This site on a protein-tyrosine-phosphatase from Chloroflexota poses a problem of mixed chemistry. Its loops and a helical patch set aromatic rings among charged side chains and polar backbone groups, so a binder has to cover greasy surface without stranding polar atoms away from water.

Target sequence: MLHVLILCHGNICRSPLAEVLLEAAIAADPELAGRVIVSSAGTSDEHEGEGMHPNSAALLAQRGLRTEHRARRLTPALAERQDLILVADRFNLRDGRAIAAATEQKPAVRLLRDFDPQAAGEDLNDPWSYPMEAYERAAAEISAAIPGILAELRLRP

Starting minibinder, 69 residues: SEEELIKKLIAVLPEFILRLYYIIKEAVDKIKKDPENADEYIKQAIKNSIFELKMQLKKVSFYIDEFLQ

Predicted structure:
Amino acid sequence: MLHVLILCHGNICRSPLAEVLLEAAIAADPELAGRVIVSSAGTSDEHEGEGMHPNSAALLAQRGLRTEHRARRLTPALAERQDLILVADRFNLRDGRAIAAATEQKPAVRLLRDFDPQAAGEDLNDPWSYPMEAYERAAAEISAAIPGILAELRLRP
Amino acid sequence: SEEELIKKLIAVLPEFILRLYYIIKEAVDKIKKDPENADEYIKQAIKNSIFELKMQLKKVSFYIDEFLQ
């Protein structure tokens, strides 16, 4: 069983959206279905216990996907259980690597968009204070990275 | 380089202003639809604006740390 965690700042906008989109893509992949657990967390506890942002929920609901979510902060204990941590932006990359370094597991920490060959090194920008269009762009950017993420997961035993 | 740092720092301000505009616009739209709770919408917009400023200052701190290493 592979454990993949999506990390953003608040765990309400980007990472729950990516979690559910990736979970759905894994479930539809004949090689990966039932072999991967996807989860998400934030670098902050500011939104601890909250559901995802209504705009992220709306995009998932439009796709017939689950919207239940409870925000949480990434702890070393949670990071210890992960094989791969996908971060939304370079600020999350620094914070995620620091937490991963405190574990024995030392999960790989990668920018989510590194898995889109046309967007390697680019951030998945925080849509939090922006209107729905920014959330739609985030969903499109996540979706464009998913094929590369699936390919990476297929290479892992 | 110092020039790269200055470019990154200069870019923080327009982004903050744009995000602040949308925070205020959302509050105004809510007040128009539900004026009985205007005080609560204003308080939330102030809280959101302060949070956004903190996020932009974290970016500034990140860029300075990157330059000094």

All structures and outcomes here are computed predictions, and experiments might tell a different story.

In the starting design, binder helix 1 lies along the target loop running from D126 to P131. Helix 2 reaches from the target's W128, E46 and H9 to its helical patch of R90, F91 and R94. Each design is compared with the template, the best design so far, and edits always refer to binder residues.

## Design 1: R19F/Y22D

R19F/Y22D is predicted to destabilize the complex severely. In the template, helix 1 residue R19 hydrogen-bonds to the target's S129 and D126 backbone, while Y22 rests against target Y130 and P131. The variant cannot be placed reliably. Phenylalanine cannot donate those bonds and aspartate offers little packing surface, so either edit could be responsible.

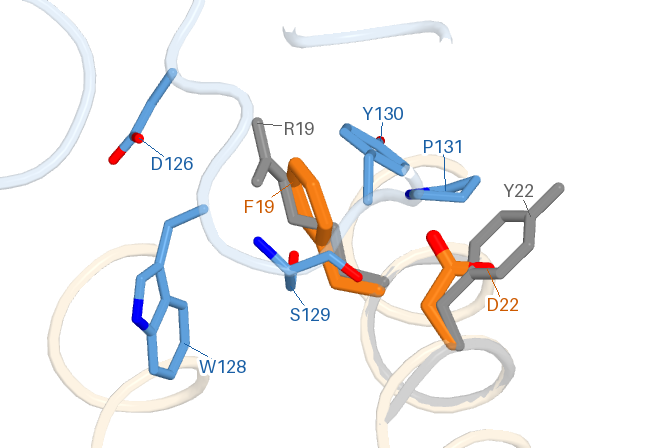
R19F/Y22D overlaid on the template's pose, with old side chains gray, new ones orange, and target D126, W128, S129, Y130 and P131 blue. Only one of the repeated predictions is pictured each time, with dashes for its possible hydrogen bonds; the discussion ignores those that don't recur across predictions.

## Design 2: R19T

With R19T alone, computed binding goes down sharply. Besides hydrogen bonding, the arginine lies against target S129 and Y130; with threonine, no dependable arrangement emerges. Threonine can donate a hydrogen bond, but is probably too short to reach the loop backbone.

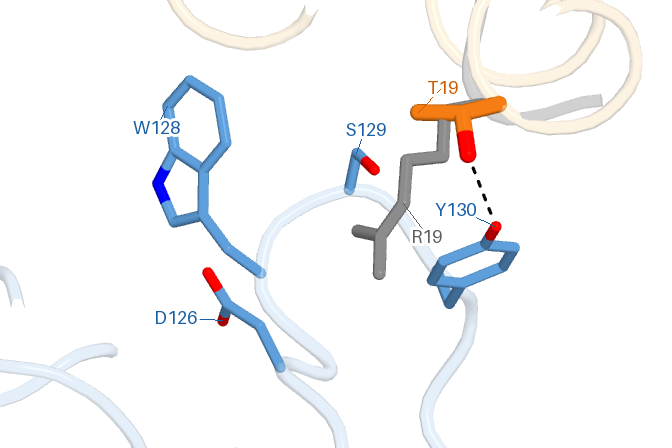
R19T beside target D126, W128, S129 and Y130.

## Design 3: F51W/K59L

The F51W/K59L design is far less likely to bind, by the model. On helix 2, F51 contacts target E46 and W128, and K59 lies against target F91. The variant's position is uncertain. Tryptophan may be too bulky, or branched leucine may be a poor substitute for lysine's flexible chain.

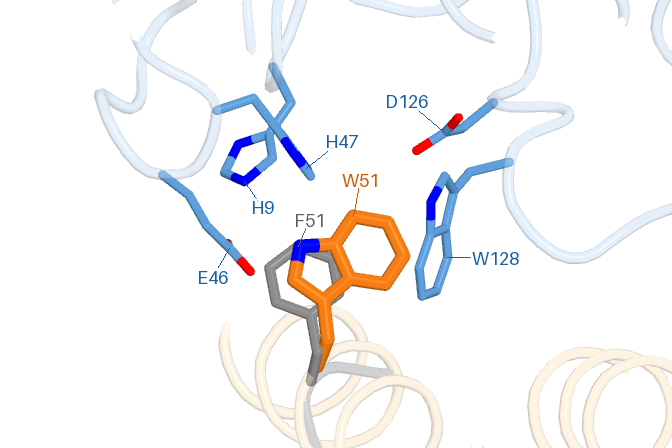
F51W overlaid on the template's pose, near target H9, E46, H47 and W128.

## Design 4: Y22L/F62Y

Y22L/F62Y is predicted to be very damaging. Binder Y22 covers target Y130 and P131, while F62 on helix 2 sits against target R90, F91 and R94. No trustworthy contacts replace these. Losing a flat ring at 22 or adding a hydroxyl at 62 could each be costly.

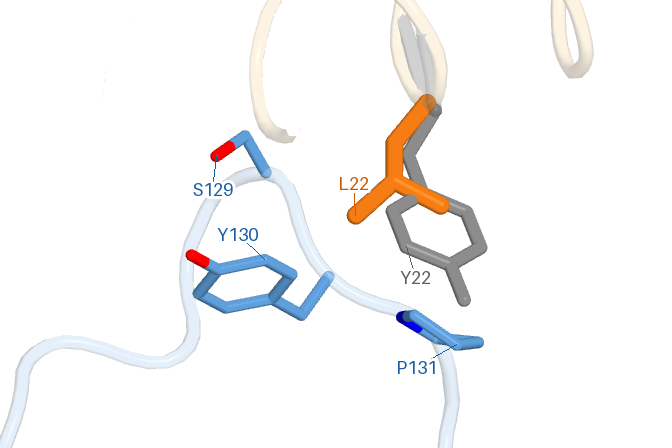
Y22L superimposed on the template's pose, with target S129, Y130 and P131.

## Design 5: E52F/K58Q

Computed binding falls steeply with E52F/K58Q. Both helix 2 residues are peripheral in the template: E52 grazes target W128 and S129, and K58 grazes target H9. The variant has no well-defined placement. Both edits remove a charge, but such faint contacts do not explain the loss.

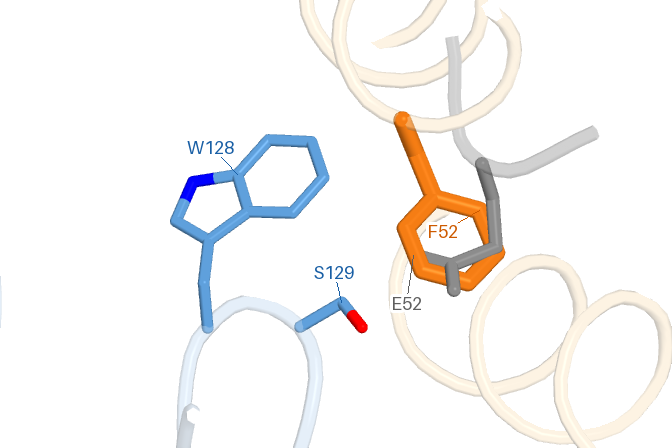
E52F next to target W128 and S129.

## Design 6: E52H

E52H is predicted to diminish binding greatly. Glutamate only brushes target W128 and S129, yet with histidine the model cannot settle on a complex. A rigid ring may fit poorly here, which would also agree with Design 5, though the contacts do not establish it.

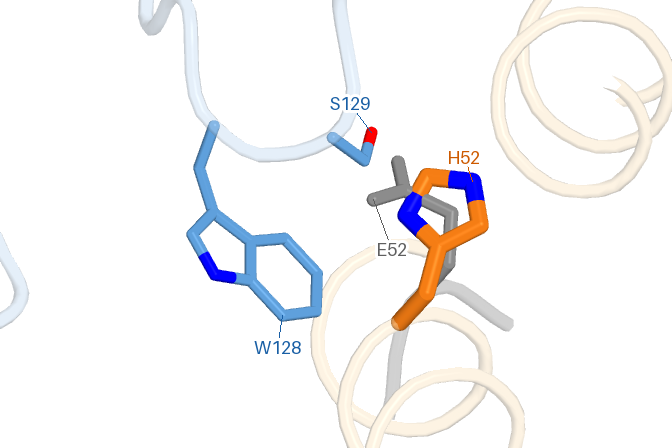
E52H with target W128 and S129.

## Design 7: R19E

The charge reversal R19E makes the design much less likely to bind, by the model. Arginine donates hydrogen bonds to the target loop, including the D126 backbone; the glutamate variant finds no reliable position. A carboxylate cannot act as that donor, and may also be repelled by D126.

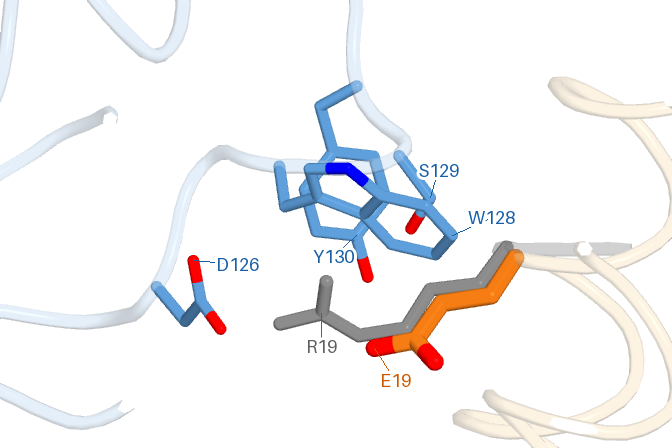
R19E laid onto the template's pose, beside target D126, W128, S129 and Y130.

## Design 8: I23D/F62W

Together, I23D/F62W are predicted to destabilize the complex heavily. I23 on helix 1 meets target S129, and binder F62 occupies the helical patch; the new contacts are uncertain. Partly burying an aspartate may be expensive, and tryptophan may overfill the space beside target F91, but the effects cannot be separated.

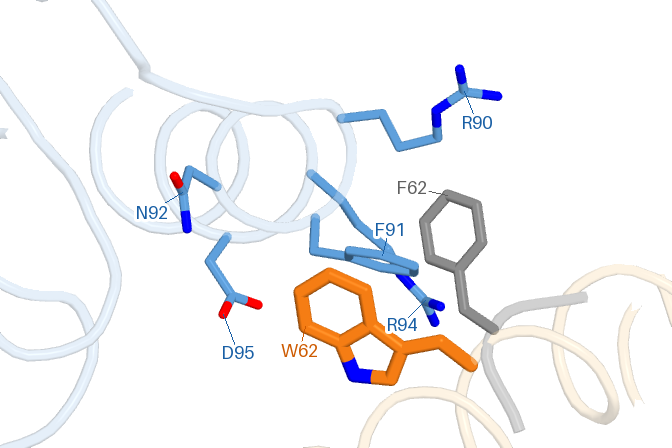
F62W among target R90, F91, N92, R94 and D95.

## Design 9: K59W

K59W sends computed binding far down. The lysine rests against target F91, whereas the tryptophan variant lacks a credible bound arrangement. Lysine's methylene chain can itself pack against a ring, and a broad, rigid indole may not fit the same gap.

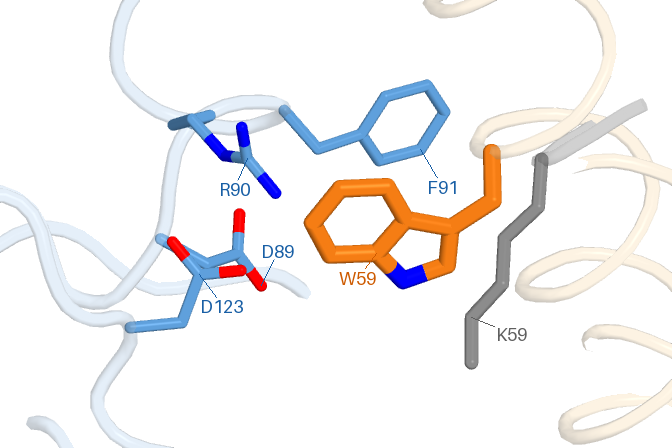
K59W near target D89, R90, F91 and D123.

## Design 10: F51L

F51L is predicted to stabilize the complex. Leucine contacts target E46 and W128, just as phenylalanine does. Since the partners are unchanged, the gain plausibly comes from shape, with a smaller hydrophobic group settling more comfortably beside W128. F51L is carried forward in the new template.

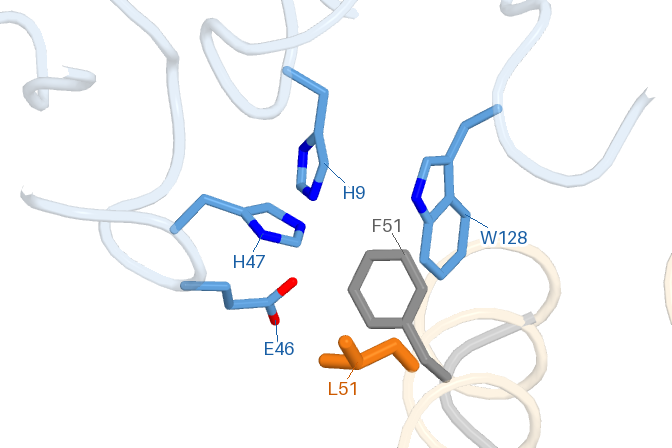
F51L with target H9, E46, H47 and W128.

## Design 11: L18Y/L51I

With L18Y/L51I, computed binding goes down. L18 on helix 1 sits against target Y130, which the tyrosine only skims. At 51, isoleucine keeps target W128 but loses E46, perhaps because it branches closer to the backbone than leucine. Both positions give up contact, so neither takes sole blame.

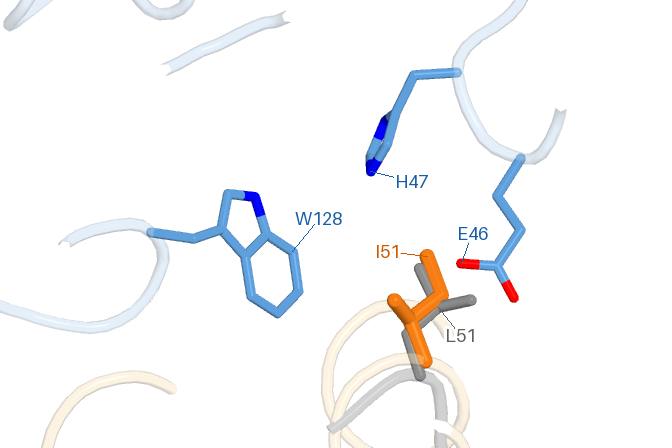
L51I beside target E46, H47 and W128.

## Design 12: F62K

The model predicts F62K to be highly damaging. Phenylalanine nestles against target R90, F91 and R94, while the lysine variant cannot be positioned with confidence. The edit removes a ring and brings positive charge toward arginines, and both probably count against it.

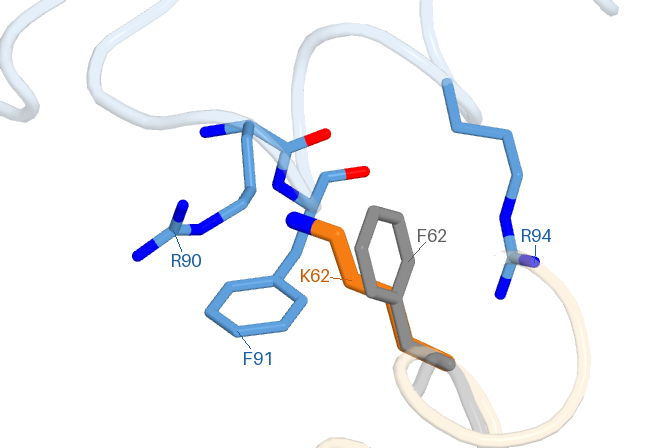
F62K overlaid on the template's pose, with target R90, F91 and R94.

## Design 13: E15T

E15T is predicted to diminish binding sharply. This helix 1 position has only glancing contact with target Y130, both before and after the edit, so the contacts leave the result unexplained. The lost negative charge or threonine's weaker preference for helices might contribute.

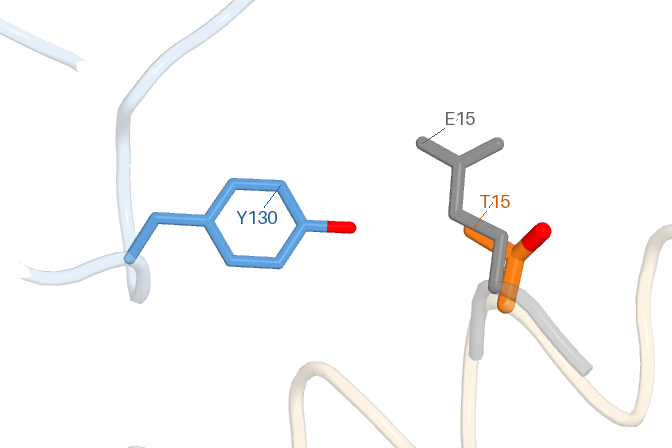
E15T near target Y130.

## Design 14: Y63I

The Y63I design is less likely to bind, by the model. Y63 on helix 2 leans on target F91; isoleucine loses that contact and only brushes target R90. The shorter, branched side chain apparently cannot replace the tyrosine's reach.

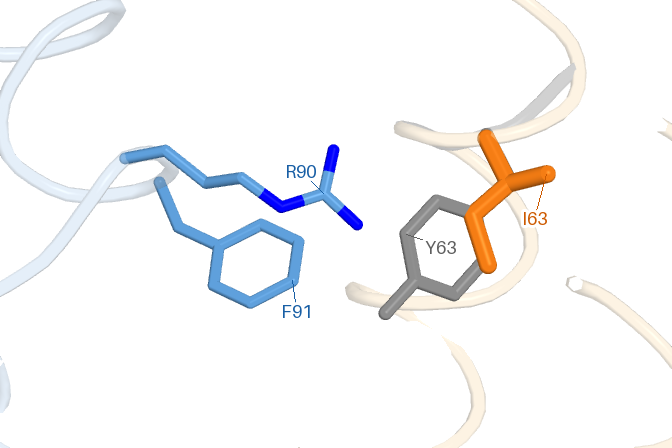
Y63I beside target R90 and F91.

## Design 15: Y22Q/F62D

Y22Q/F62D brings a large drop in computed binding. It removes the rings facing target Y130 and P131 on one side and the helical patch on the other, leaving the complex ill-defined. Aspartate might seem a natural partner for target R90 and R94, but any attraction is evidently insufficient in this pairing.

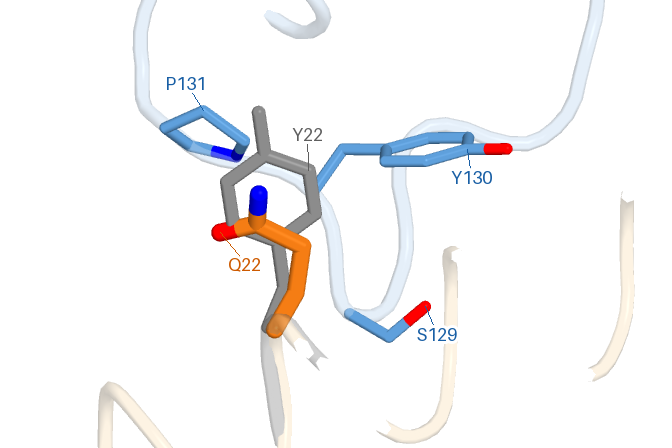
Y22Q superimposed on the template's pose, near target S129, Y130 and P131.

## Design 16: E15D/E52N

E15D/E52N is predicted to boost binding. D15 hydrogen-bonds to target Y130, which glutamate scarcely reaches. Binder E52 lies against target W128 in this template, and N52 keeps that contact without the charge. Elsewhere, binder R19 loses its hydrogen bond to target S129, and binder M55 its contact with target H9. The new bond, the neutral amide or both may outweigh those losses. Both edits join F51L in the template.

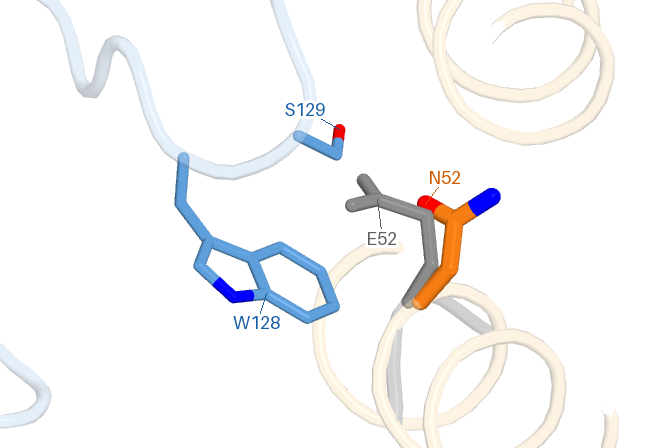
E52N next to target W128 and S129.

## Design 17: R19W

R19W is predicted to destabilize the complex drastically. In the current template, R19 hydrogen-bonds to the backbone of target D126 and W128 and lies against Y130. Tryptophan yields no convincing placement. Although large and able to donate a hydrogen bond, it probably cannot reproduce the geometry of arginine's charged tip.

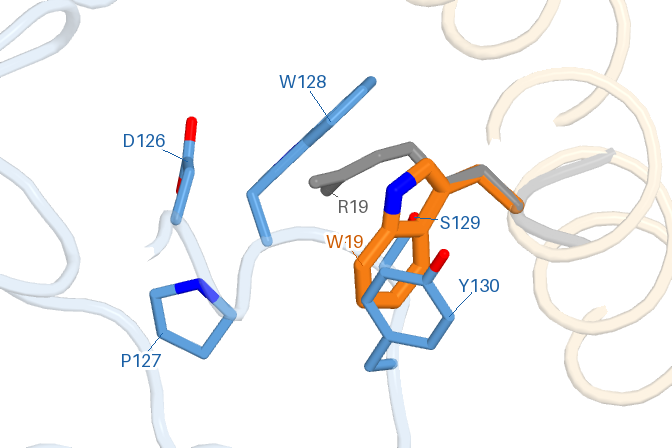
R19W laid onto the template's pose, with target D126, P127, W128, S129 and Y130.

## Design 18: P14I

P14I is predicted to be advantageous. Neither residue makes lasting contact with the target, so the interface offers no direct explanation. Proline lacks the backbone NH used in helical hydrogen bonding, and replacing it may steady helix 1 beside binder D15. The edit is kept.

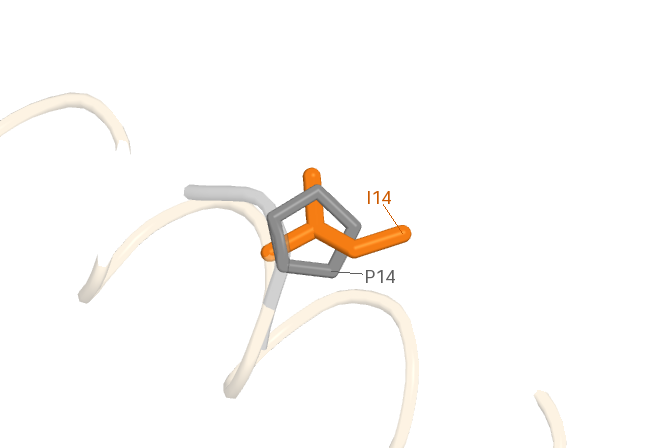
P14I, with no target residue close enough to be drawn.

## What this target wants from a binder

The best design overall carries P14I/E15D/F51L/E52N. By the model, it is far more likely to bind than the starting design, and its interface is predicted with confidence.

Final sequence: SEEELIKKLIAVLIDFILRLYYIIKEAVDKIKKDPENADEYIKQAIKNSILNLKMQLKKVSFYIDEFLQ

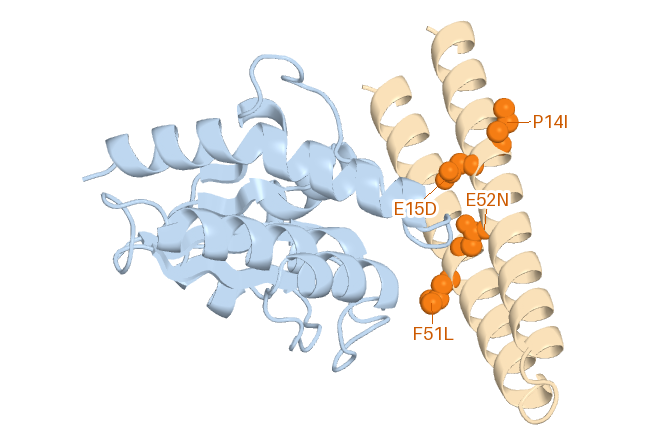
The final complex, with the target pale blue, the binder pale orange, and side chains that differ from the start as orange spheres.

On binder helix 1, the predictions most clearly favor arginine at 19, donating hydrogen bonds to the backbone of target D126 and W128. Threonine, glutamate and tryptophan are each predicted to be very damaging there. Around it, binder L18, Y22 and I23 cover target S129 to P131, although these positions are only varied in paired edits. Aspartate at 15 adds a bond to target Y130 and is favored together with N52, whereas threonine is disfavored. At 14, isoleucine is preferred to proline.

On binder helix 2, the predictions favor moderately sized side chains around target W128: leucine at 51 and asparagine at 52, accompanied by the unvaried N48 and M55. Target F91 is best served by the binder's slender K59 and aromatic F62 and Y63. Binder D65 forms a salt bridge with target R94, while binder K8 lies near the like-charged target R90; neither position is tested.

The predictions argue against rings at binder positions 51, 52 and 59, against charge at 62, and against trading Y63 for a shorter branched residue. Overall, they favor preserving the arginine's backbone bonds and matching the target's aromatic surfaces by shape, without adding bulk.